Antibody Fv design against a Bacillota (Fe-S)-binding protein

The target is an (Fe-S)-binding protein from Bacillota, or possibly one domain of it: MEKAELYEMFQKGLASVAGECCLASKADLAAVLVEIFRKKDTQEVAIVESPLLKDTGVVSALKAAGIKTDTDYIRKNAPDDKGGVTEADYGIANLGSLVQMKDNVDDRIVETVADVYVGIVKLSKIVDTFDTMIDIMAETKPFPKFAGIITGPSRTADIECVGTVGVHGPRQYSVVVVKDA

The starting Fv, with residues numbered sequentially along each chain: VH: DVQLQESGPSLVKPSQTLSLTCSVTGDSDSSNALSWIRKFPGNRLEYMGYVYDEEITIYNPSLKSRISITRDTSKNQYYLDLNSVTTEDTATYYCANHDLEYWGQGTLVTVSA VL: DIVLTQSPATLSVTPGNSVSLSCRASQSVRVLLHWYQQKSHESPRLLIKAASIRESGIPSRFSGSGSGTDFTLSINSVETEDFGMYFCQQSYNLIFTFGGGTKLEIK

This is the structural model for those sequences.
Amino acid sequence: MEKAELYEMFQKGLASVAGECCLASKADLAAVLVEIFRKKDTQEVAIVESPLLKDTGVVSALKAAGIKTDTDYIRKNAPDDKGGVTEADYGIANLGSLVQMKDNVDDRIVETVADVYVGIVKLSKIVDTFDTMIDIMAETKPFPKFAGIITGPSRTADIECVGTVGVHGPRQYSVVVVKDA
Amino acid sequence: DVQLQESGPSLVKPSQTLSLTCSVTGDSDSSNALSWIRKFPGNRLEYMGYVYDEEITIYNPSLKSRISITRDTSKNQYYLDLNSVTTEDTATYYCANHDLEYWGQGTLVTVSA
Amino acid sequence: DIVLTQSPATLSVTPGNSVSLSCRASQSVRVLLHWYQQKSHESPRLLIKAASIRESGIPSRFSGSGSGTDFTLSINSVETEDFGMYFCQQSYNLIFTFGGGTKLEIK
Repeated sequence: MEKAELYEMFQKGLASVAGECCLASKADLAAVLVEIFRKKDTQEVAIVESPLLKDTGVVSALKAAGIKTDTDYIRKNAPDDKGGVTEADYGIANLGSLVQMKDNVDDRIVETVADVYVGIVKLSKIVDTFDTMIDIMAETKPFPKFAGIITGPSRTADIECVGTVGVHGPRQYSVVVVKDA
Repeated sequence: DVQLQESGPSLVKPSQTLSLTCSVTGDSDSSNALSWIRKFPGNRLEYMGYVYDEEITIYNPSLKSRISITRDTSKNQYYLDLNSVTTEDTATYYCANHDLEYWGQGTLVTVSA
Repeated sequence: DIVLTQSPATLSVTPGNSVSLSCRASQSVRVLLHWYQQKSHESPRLLIKAASIRESGIPSRFSGSGSGTDFTLSINSVETEDFGMYFCQQSYNLIFTFGGGTKLEIK
């Protein structure tokens, strides 16, 4: 399936679970994040930095916009920060879902507690169906300590590895798909 | 710094394939993406398509199966092929990199019998 | 397709005066709206990216504003080198679209 079709399917899937979706390049990613958080009057954001988020200067851009940005002590800071950013490992187009496959719990904490959550996923990491995602998981070695699927603020599901603490997800859920990563 | 230069024929006959080359000099990791844009007589700009590495290719639906954008990484060149051209394909063709920050000089291609 | 409507089509101005160019999108493009200048026999030149971020080397007399559907390019104290075509472009969708352009010309 061509990537344009996957993106359109992902956008529709995400909308069906009350999420928002837009495209950005690496060059635009920081500006899109600043716009989202400013529009929601978010003054403090917790970010789990990935190589992509470091390379795009998101932390510096948010700080320059007057938004307090925390990259350390996520367990303590994320509940108070109101905003949150993580990069997902995959997206599932027909579900509008993000997939985390990590050894660290920080991503899941941010995704669970933030009021305004923005998930980042590379266009190259969007797959068509849940079955395709299961095949990828089955071939992953070593399997990460945590795997979870995020489908939206009120419909988040944990399919195999339960690390959910039984809290509601964010009130605002957006995904930015990075088209040149 | 990145520099882009289009090359190819300036005249193509109807029903033939328009083939252009974009040569990229200078380098950065952000230059893995290349777009083709054309400007028609009357100053209308049309985004034709985009390639990122060999994995992602995105084409304007208006060009459907007529368009192909490919890359030769060994020569740092990108190619535009537009099949079955008509006089309505007469335009100045540009290549541009990463989010259209750097543009080539443009090359006028006339489609005429 | 996201249609970008630029107005006015032509804007005549005496050098030294200030102008504003409008771009309206048929749906929200958030801040993913960019402005280009194109002079005769030249390639388009990126002026403003992401609605309000001036590109390196662009004079401070150029500024951009807006989000969603309504965007403005402002040129304070127009200089003779500023005359030419101005285009807006959205990158919100996979397929970019451009506005029809505004011609800035000497009055």

All structures and outcomes described here are computed predictions that no measurement has verified.

Step 1. We begin with heavy-chain Y52E. In the starting design, our first reference, this CDR-H2 tyrosine rests against Asp180 and Ala181 at the end of the target chain. Following Y52E, the target is predicted to be bound far worse than by the reference, so Tyr52 stays. The variant cannot be placed on the target with confidence. A likely reason is that glutamate gives up nonpolar surface while bringing a negative charge close to the target's Asp180.

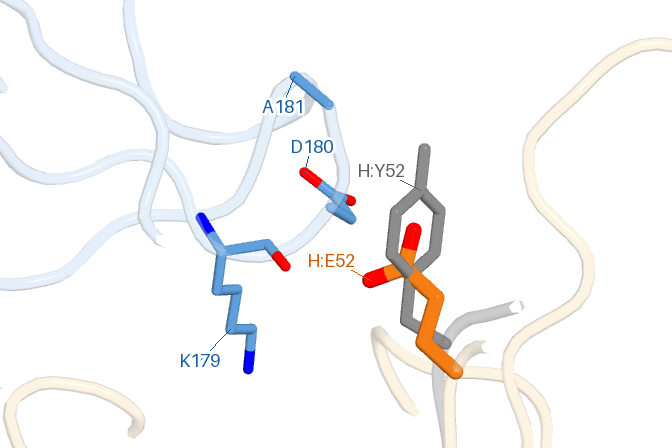
Heavy-chain Y52E beside target Lys179, Asp180 and Ala181, with the old side chain in gray, the new one in orange and target residues in blue. Throughout, dashed lines are the polar contacts of just the one model drawn; a bond that most other predictions lack is treated as absent in the text.

Step 2. Heavy-chain D99E lengthens a CDR-H3 aspartate that hydrogen-bonds to target Ser25 and lies near the like charges of target Asp28 and Asp180. The modelled complex with the D99E variant holds together less tightly than the reference, and the substitution is dropped. No reliable binding geometry emerges. The extra methylene may spoil the reach to Ser25 or push the carboxylate nearer the acidic neighbors. Preserving charge does not necessarily preserve an interaction.

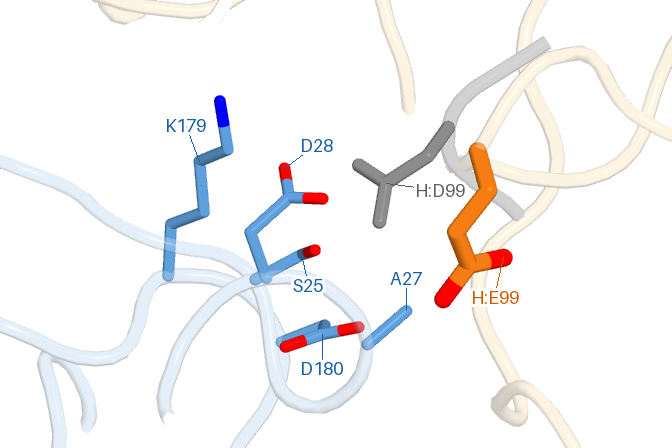
Heavy-chain D99E with target Ser25, Ala27, Asp28, Lys179 and Asp180.

Step 3. Light-chain S91Y replaces a CDR-L3 serine that only grazes target Leu23 and Asp28. It would seem from the prediction that S91Y leaves affinity for the target much lower, and Ser91 is retained. The position of the variant on the target is uncertain, but crowding is a reasonable inference. A small residue that makes little contact does not always have room beside it for an aromatic ring.

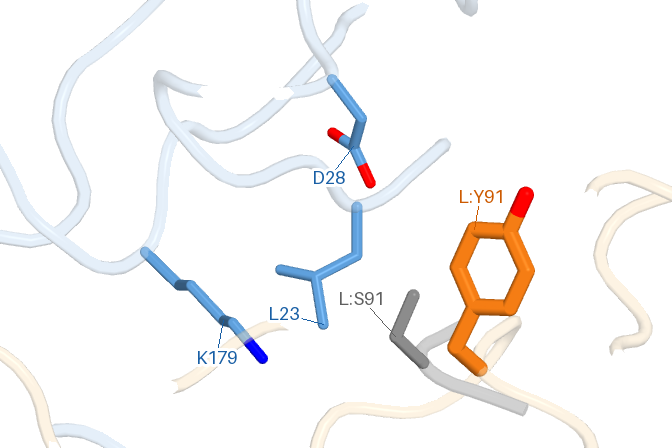
Light-chain S91Y with target Leu23, Asp28 and Lys179.

Step 4. Light-chain L94A shortens a CDR-L3 leucine nestled against Ala4 and Tyr7 of a target helix and Leu23 of a target strand. Think of L94A as a large predicted downgrade to binding; the reference keeps its leucine. The model finds no convincing arrangement for this complex. Alanine's methyl group probably cannot cover the hydrophobic patch that leucine buries.

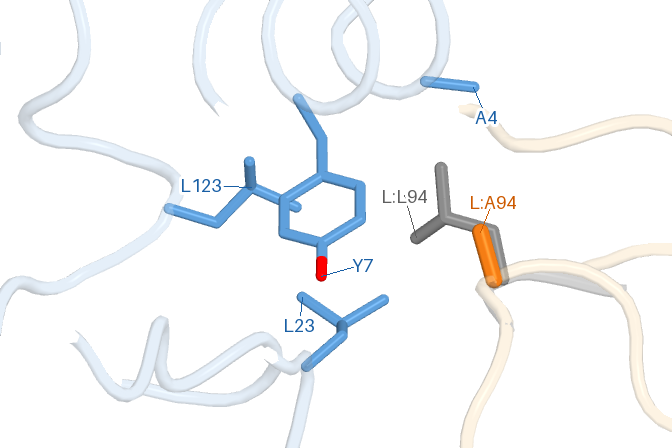
Light-chain L94A with target Ala4, Tyr7, Leu23 and Leu123.

Step 5. Heavy-chain I56N changes a CDR-H2 isoleucine lying against target Lys3, Leu123 and Ser124. One would expect the I56N variant to bind the target more weakly than the reference, so it is set aside. Its contacts cannot be read reliably. Asparagine is close to isoleucine in size, but its polar amide is presumably a poor partner for Leu123 and the aliphatic stem of Lys3.

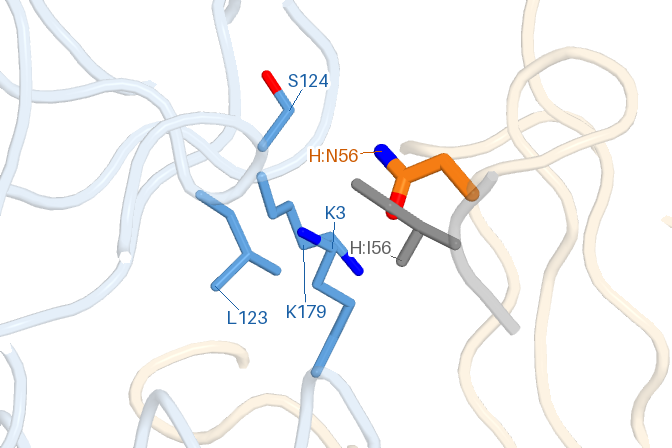
Heavy-chain I56N with target Lys3, Leu123, Ser124 and Lys179.

Step 6. Light-chain Y92F removes the hydroxyl from a CDR-L3 tyrosine that leans on target Cys22. In the Y92F variant, predicted recognition of the target is poorer than in the reference, and the substitution is not adopted. The complex is too uncertain to inspect, and the original contacts do not explain the loss, since the tyrosine shows no hydrogen bond to the target. We learn only that a bare phenyl ring is no improvement here.

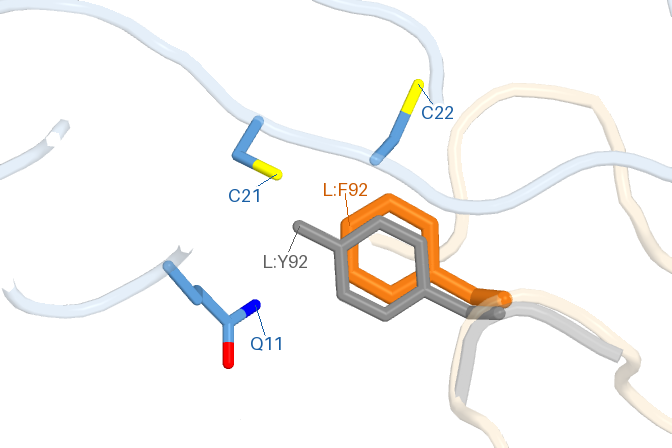
Light-chain Y92F with target Gln11, Cys21 and Cys22.

Step 7. Heavy-chain Y50F makes the same chemical change in CDR-H2, where Tyr50 hydrogen-bonds to the backbone of target Lys179. Following Y50F, the target is expected to be bound far worse than by the reference, which therefore stands. The model does not settle on a binding mode. Phenylalanine keeps the ring but cannot form that hydrogen bond, which suggests that the hydroxyl is an important anchor to the target's terminal loop.

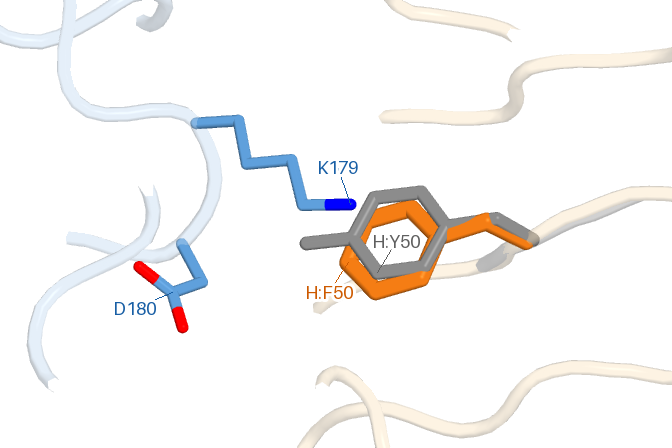
Heavy-chain Y50F with target Lys179 and Asp180.

Step 8. Light-chain Y92A returns to the tyrosine against target Cys22 and removes the whole ring. The complex with the Y92A variant is predicted to be much tighter than the reference, and this variant becomes the new reference. Ala92 merely brushes target Leu23, but heavy-chain His98 and light-chain Leu94 both gain contact with target Lys179. Taken with step 6, this suggests that a ring at position 92 obstructs the fit and that removing it lets other residues settle closer. A residue can touch the target and still be a liability.

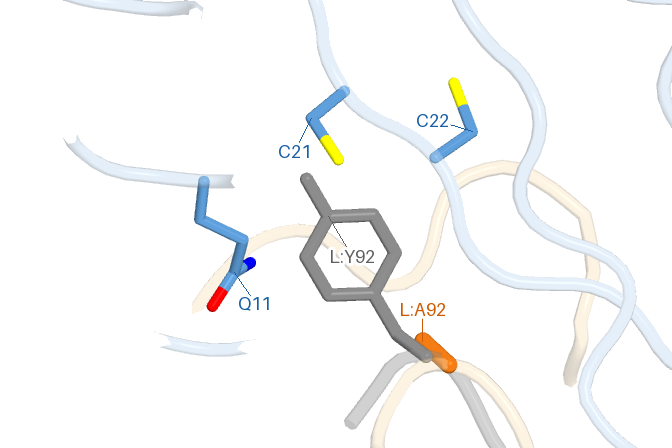
Light-chain Y92A with target Gln11, Cys21 and Cys22.

Step 9. Heavy-chain L34V alters a CDR-H1 leucine that has no consistent contact with the target. It would seem that L34V leaves computed affinity lower, so we keep Leu34. The valine does not engage the target either. Elsewhere, heavy-chain Tyr52 gains a hydrogen bond to the backbone of target Asp180, while light-chain Leu94 loses contact with target Lys179. The effect is probably indirect, with the smaller, beta-branched residue shifting the support beneath the binding loops.

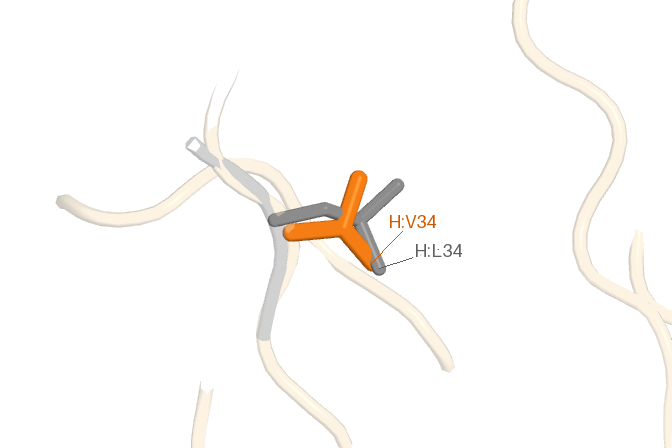
Heavy-chain L34V, with no target residue near enough to be drawn.

Step 10. Heavy-chain E55D shortens a CDR-H2 glutamate that makes only glancing contact with target Lys3 and Ser124. Think of E55D as roughly neutral for predicted binding; the reference is unchanged. Asp55 still skims Lys3 but no longer reaches Ser124. The same pair of acids is not interchangeable in step 2, so this position probably has looser geometric demands.

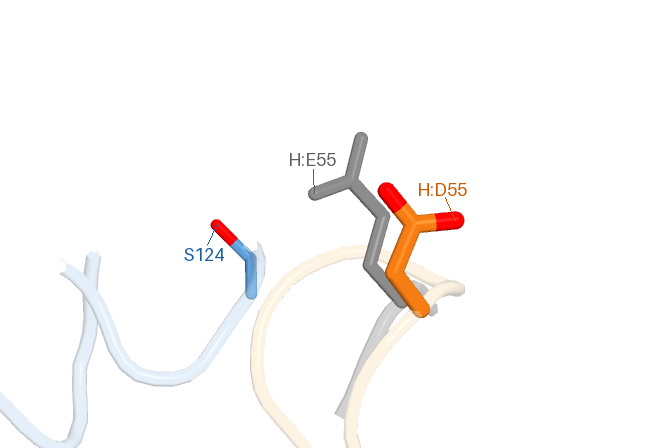
Heavy-chain E55D with target Ser124.

Step 11. Light-chain L32Y enlarges a CDR-L1 leucine seated against Asp28 and Val32 on a target helix. One would expect the L32Y variant to bind far more weakly than the reference, and it is discarded. Tyr32 keeps the contact with Val32 but loses Asp28. Light-chain Ser91 also loses a hydrogen bond that it makes to Asp28 in the reference, and light-chain Leu94 parts from target Lys179. There are apparent compensations: light-chain Asn93 hydrogen-bonds to target Gln11, Leu94 meets target Leu123, and heavy-chain Asp99 is no longer close to the like charge of target Asp180. Such scattered changes suggest that the bulky ring levers the Fv into a poorer orientation.

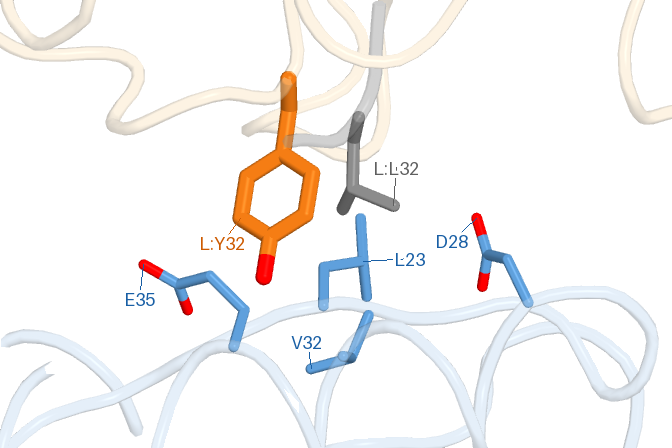
Light-chain L32Y with target Leu23, Asp28, Val32 and Glu35.

Step 12. Light-chain V31I adds a carbon to the neighboring CDR-L1 valine, which touches target Glu35. In the V31I variant, modelled recognition of the target is improved, and the reference now becomes light-chain Y92A+V31I. Ile31 keeps the Glu35 contact and also reaches target Ala31 on the same helix. The likely benefit is a little more buried nonpolar surface, obtained without changing the side chain's beta-branched shape.

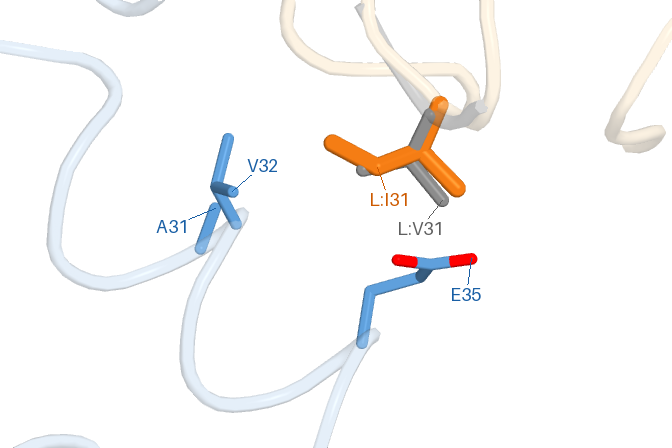
Light-chain V31I with target Ala31, Val32 and Glu35.

Step 13. Light-chain N93K puts a positive charge in place of a CDR-L3 asparagine that lightly touches target Leu23 and Lys179. Following N93K, the target is predicted to be bound about as well as by the reference, and Asn93 remains. Lys93 has the same faint contacts and gains no salt bridge. The side chain probably points largely toward solvent, where its identity matters little.

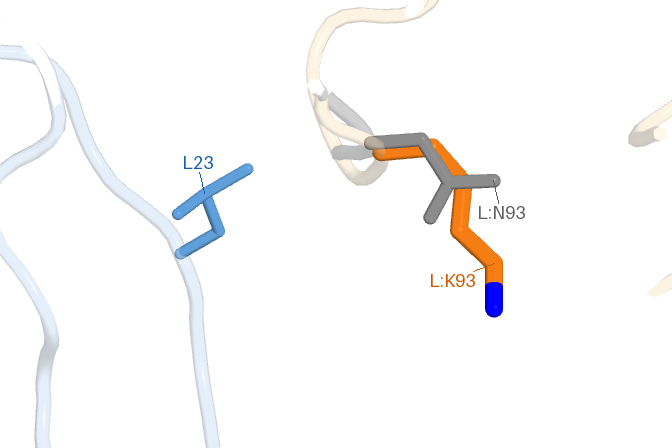
Light-chain N93K with target Leu23.

Step 14. Light-chain F96D exchanges a CDR-L3 phenylalanine, which lies against target Lys179, for a small acid. The modelled complex with the F96D variant is tighter than the reference, so the substitution is carried forward with Y92A+V31I. Asp96 forms a salt bridge with Lys179, and heavy-chain His98 regains the hydrogen bond to target Asp180 seen in the starting design. A lysine offers both a nonpolar stem and a charged tip, and here pairing with the tip appears to be worth more than the ring's contact.

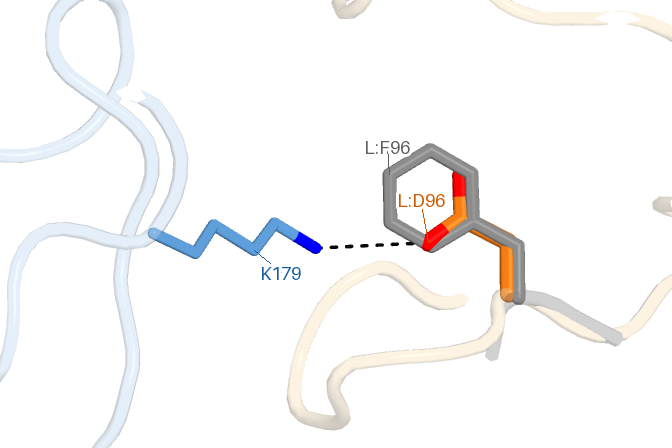
Light-chain F96D with target Lys179.

Step 15. Heavy-chain H98R changes the CDR-H3 histidine that rests against target Lys179 and Asp180 and hydrogen-bonds to the latter. It would seem that H98R leaves predicted affinity about where it was, and His98 is kept. Arg98 contacts both residues, but the hydrogen bond is gone and its positive charge sits near Lys179. Meanwhile heavy-chain Lys64 gains a salt bridge with target Glu5. These gains and losses may simply cancel.

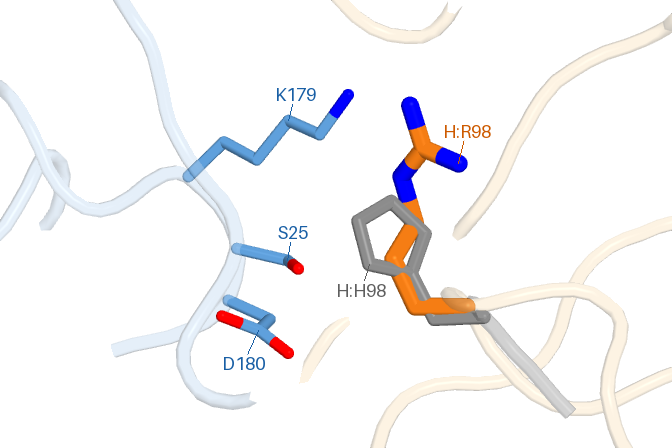
Heavy-chain H98R with target Ser25, Lys179 and Asp180.

Step 16. Heavy-chain Y52L revisits the tyrosine against target Asp180 and Ala181. Think of Y52L as an essentially neutral substitution for predicted binding, leaving the reference as it is. Leu52 covers the same residues. Compared with the glutamate of step 1, this suggests that the position needs uncharged, nonpolar bulk and has no particular need of a ring or hydroxyl.

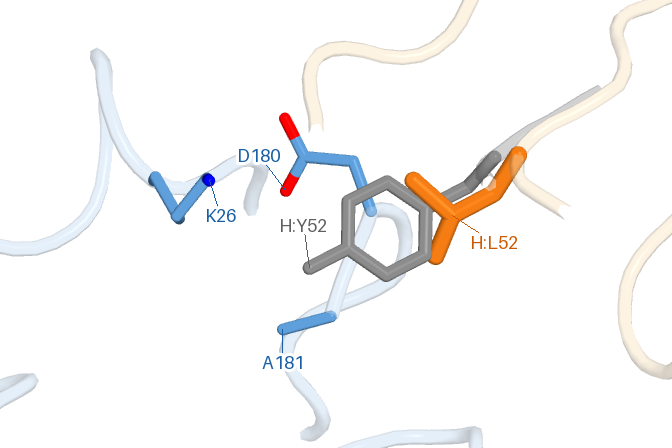
Heavy-chain Y52L with target Lys26, Asp180 and Ala181.

The best design overall is light-chain V31I+Y92A+F96D with the original heavy chain. Its interface is modelled with confidence, and it is predicted to bind far better than the starting design.

Its sequence is: VH: DVQLQESGPSLVKPSQTLSLTCSVTGDSDSSNALSWIRKFPGNRLEYMGYVYDEEITIYNPSLKSRISITRDTSKNQYYLDLNSVTTEDTATYYCANHDLEYWGQGTLVTVSA VL: DIVLTQSPATLSVTPGNSVSLSCRASQSVRILLHWYQQKSHESPRLLIKAASIRESGIPSRFSGSGSGTDFTLSINSVETEDFGMYFCQQSANLIDTFGGGTKLEIK

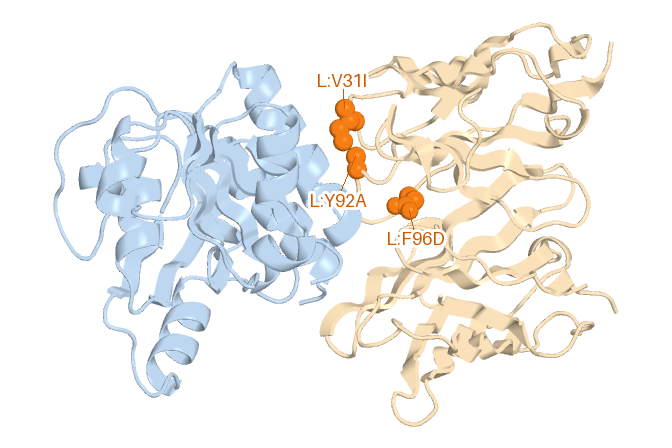
The whole final complex, with the target in pale blue, the binder in pale orange and the side chains that differ from the start as orange spheres.

What does this target want from a binder? The predictions favor, first, a polar grip on its terminal loop. Target Lys179 takes a salt bridge from light-chain Asp96 and hydrogen bonds from heavy-chain Tyr50 and the backbones of light-chain Ser91 and Asn93. Target Asp180 is met by heavy-chain His98, for which arginine does about as well, and by a tyrosine or leucine at heavy-chain position 52.

They also favor well-fitted aliphatic side chains: light-chain Leu94 against target Ala4, Tyr7 and Leu23, heavy-chain Ile56 against target Leu123 and Ser124, and light-chain Ile31 and Leu32 along the target helix from Asp28 to Glu35. Short side chains are preferred at light-chain Ala92, at light-chain Ser91, which hydrogen-bonds to target Asp28, and at heavy-chain Asp99, which hydrogen-bonds to target Ser25. Light-chain Arg30 forms salt bridges with target Glu20 and Glu35, though no step tests its contribution. Heavy-chain position 55 and light-chain position 93 tolerate the changes tried.

The predictions argue against aromatic rings at light-chain positions 32, 91 and 92, an acid at heavy-chain position 52, and a longer acid at heavy-chain position 99. They likewise disfavor removing the hydroxyl of heavy-chain Tyr50, making heavy-chain Ile56 polar, and shrinking either light-chain Leu94 or the supporting heavy-chain Leu34.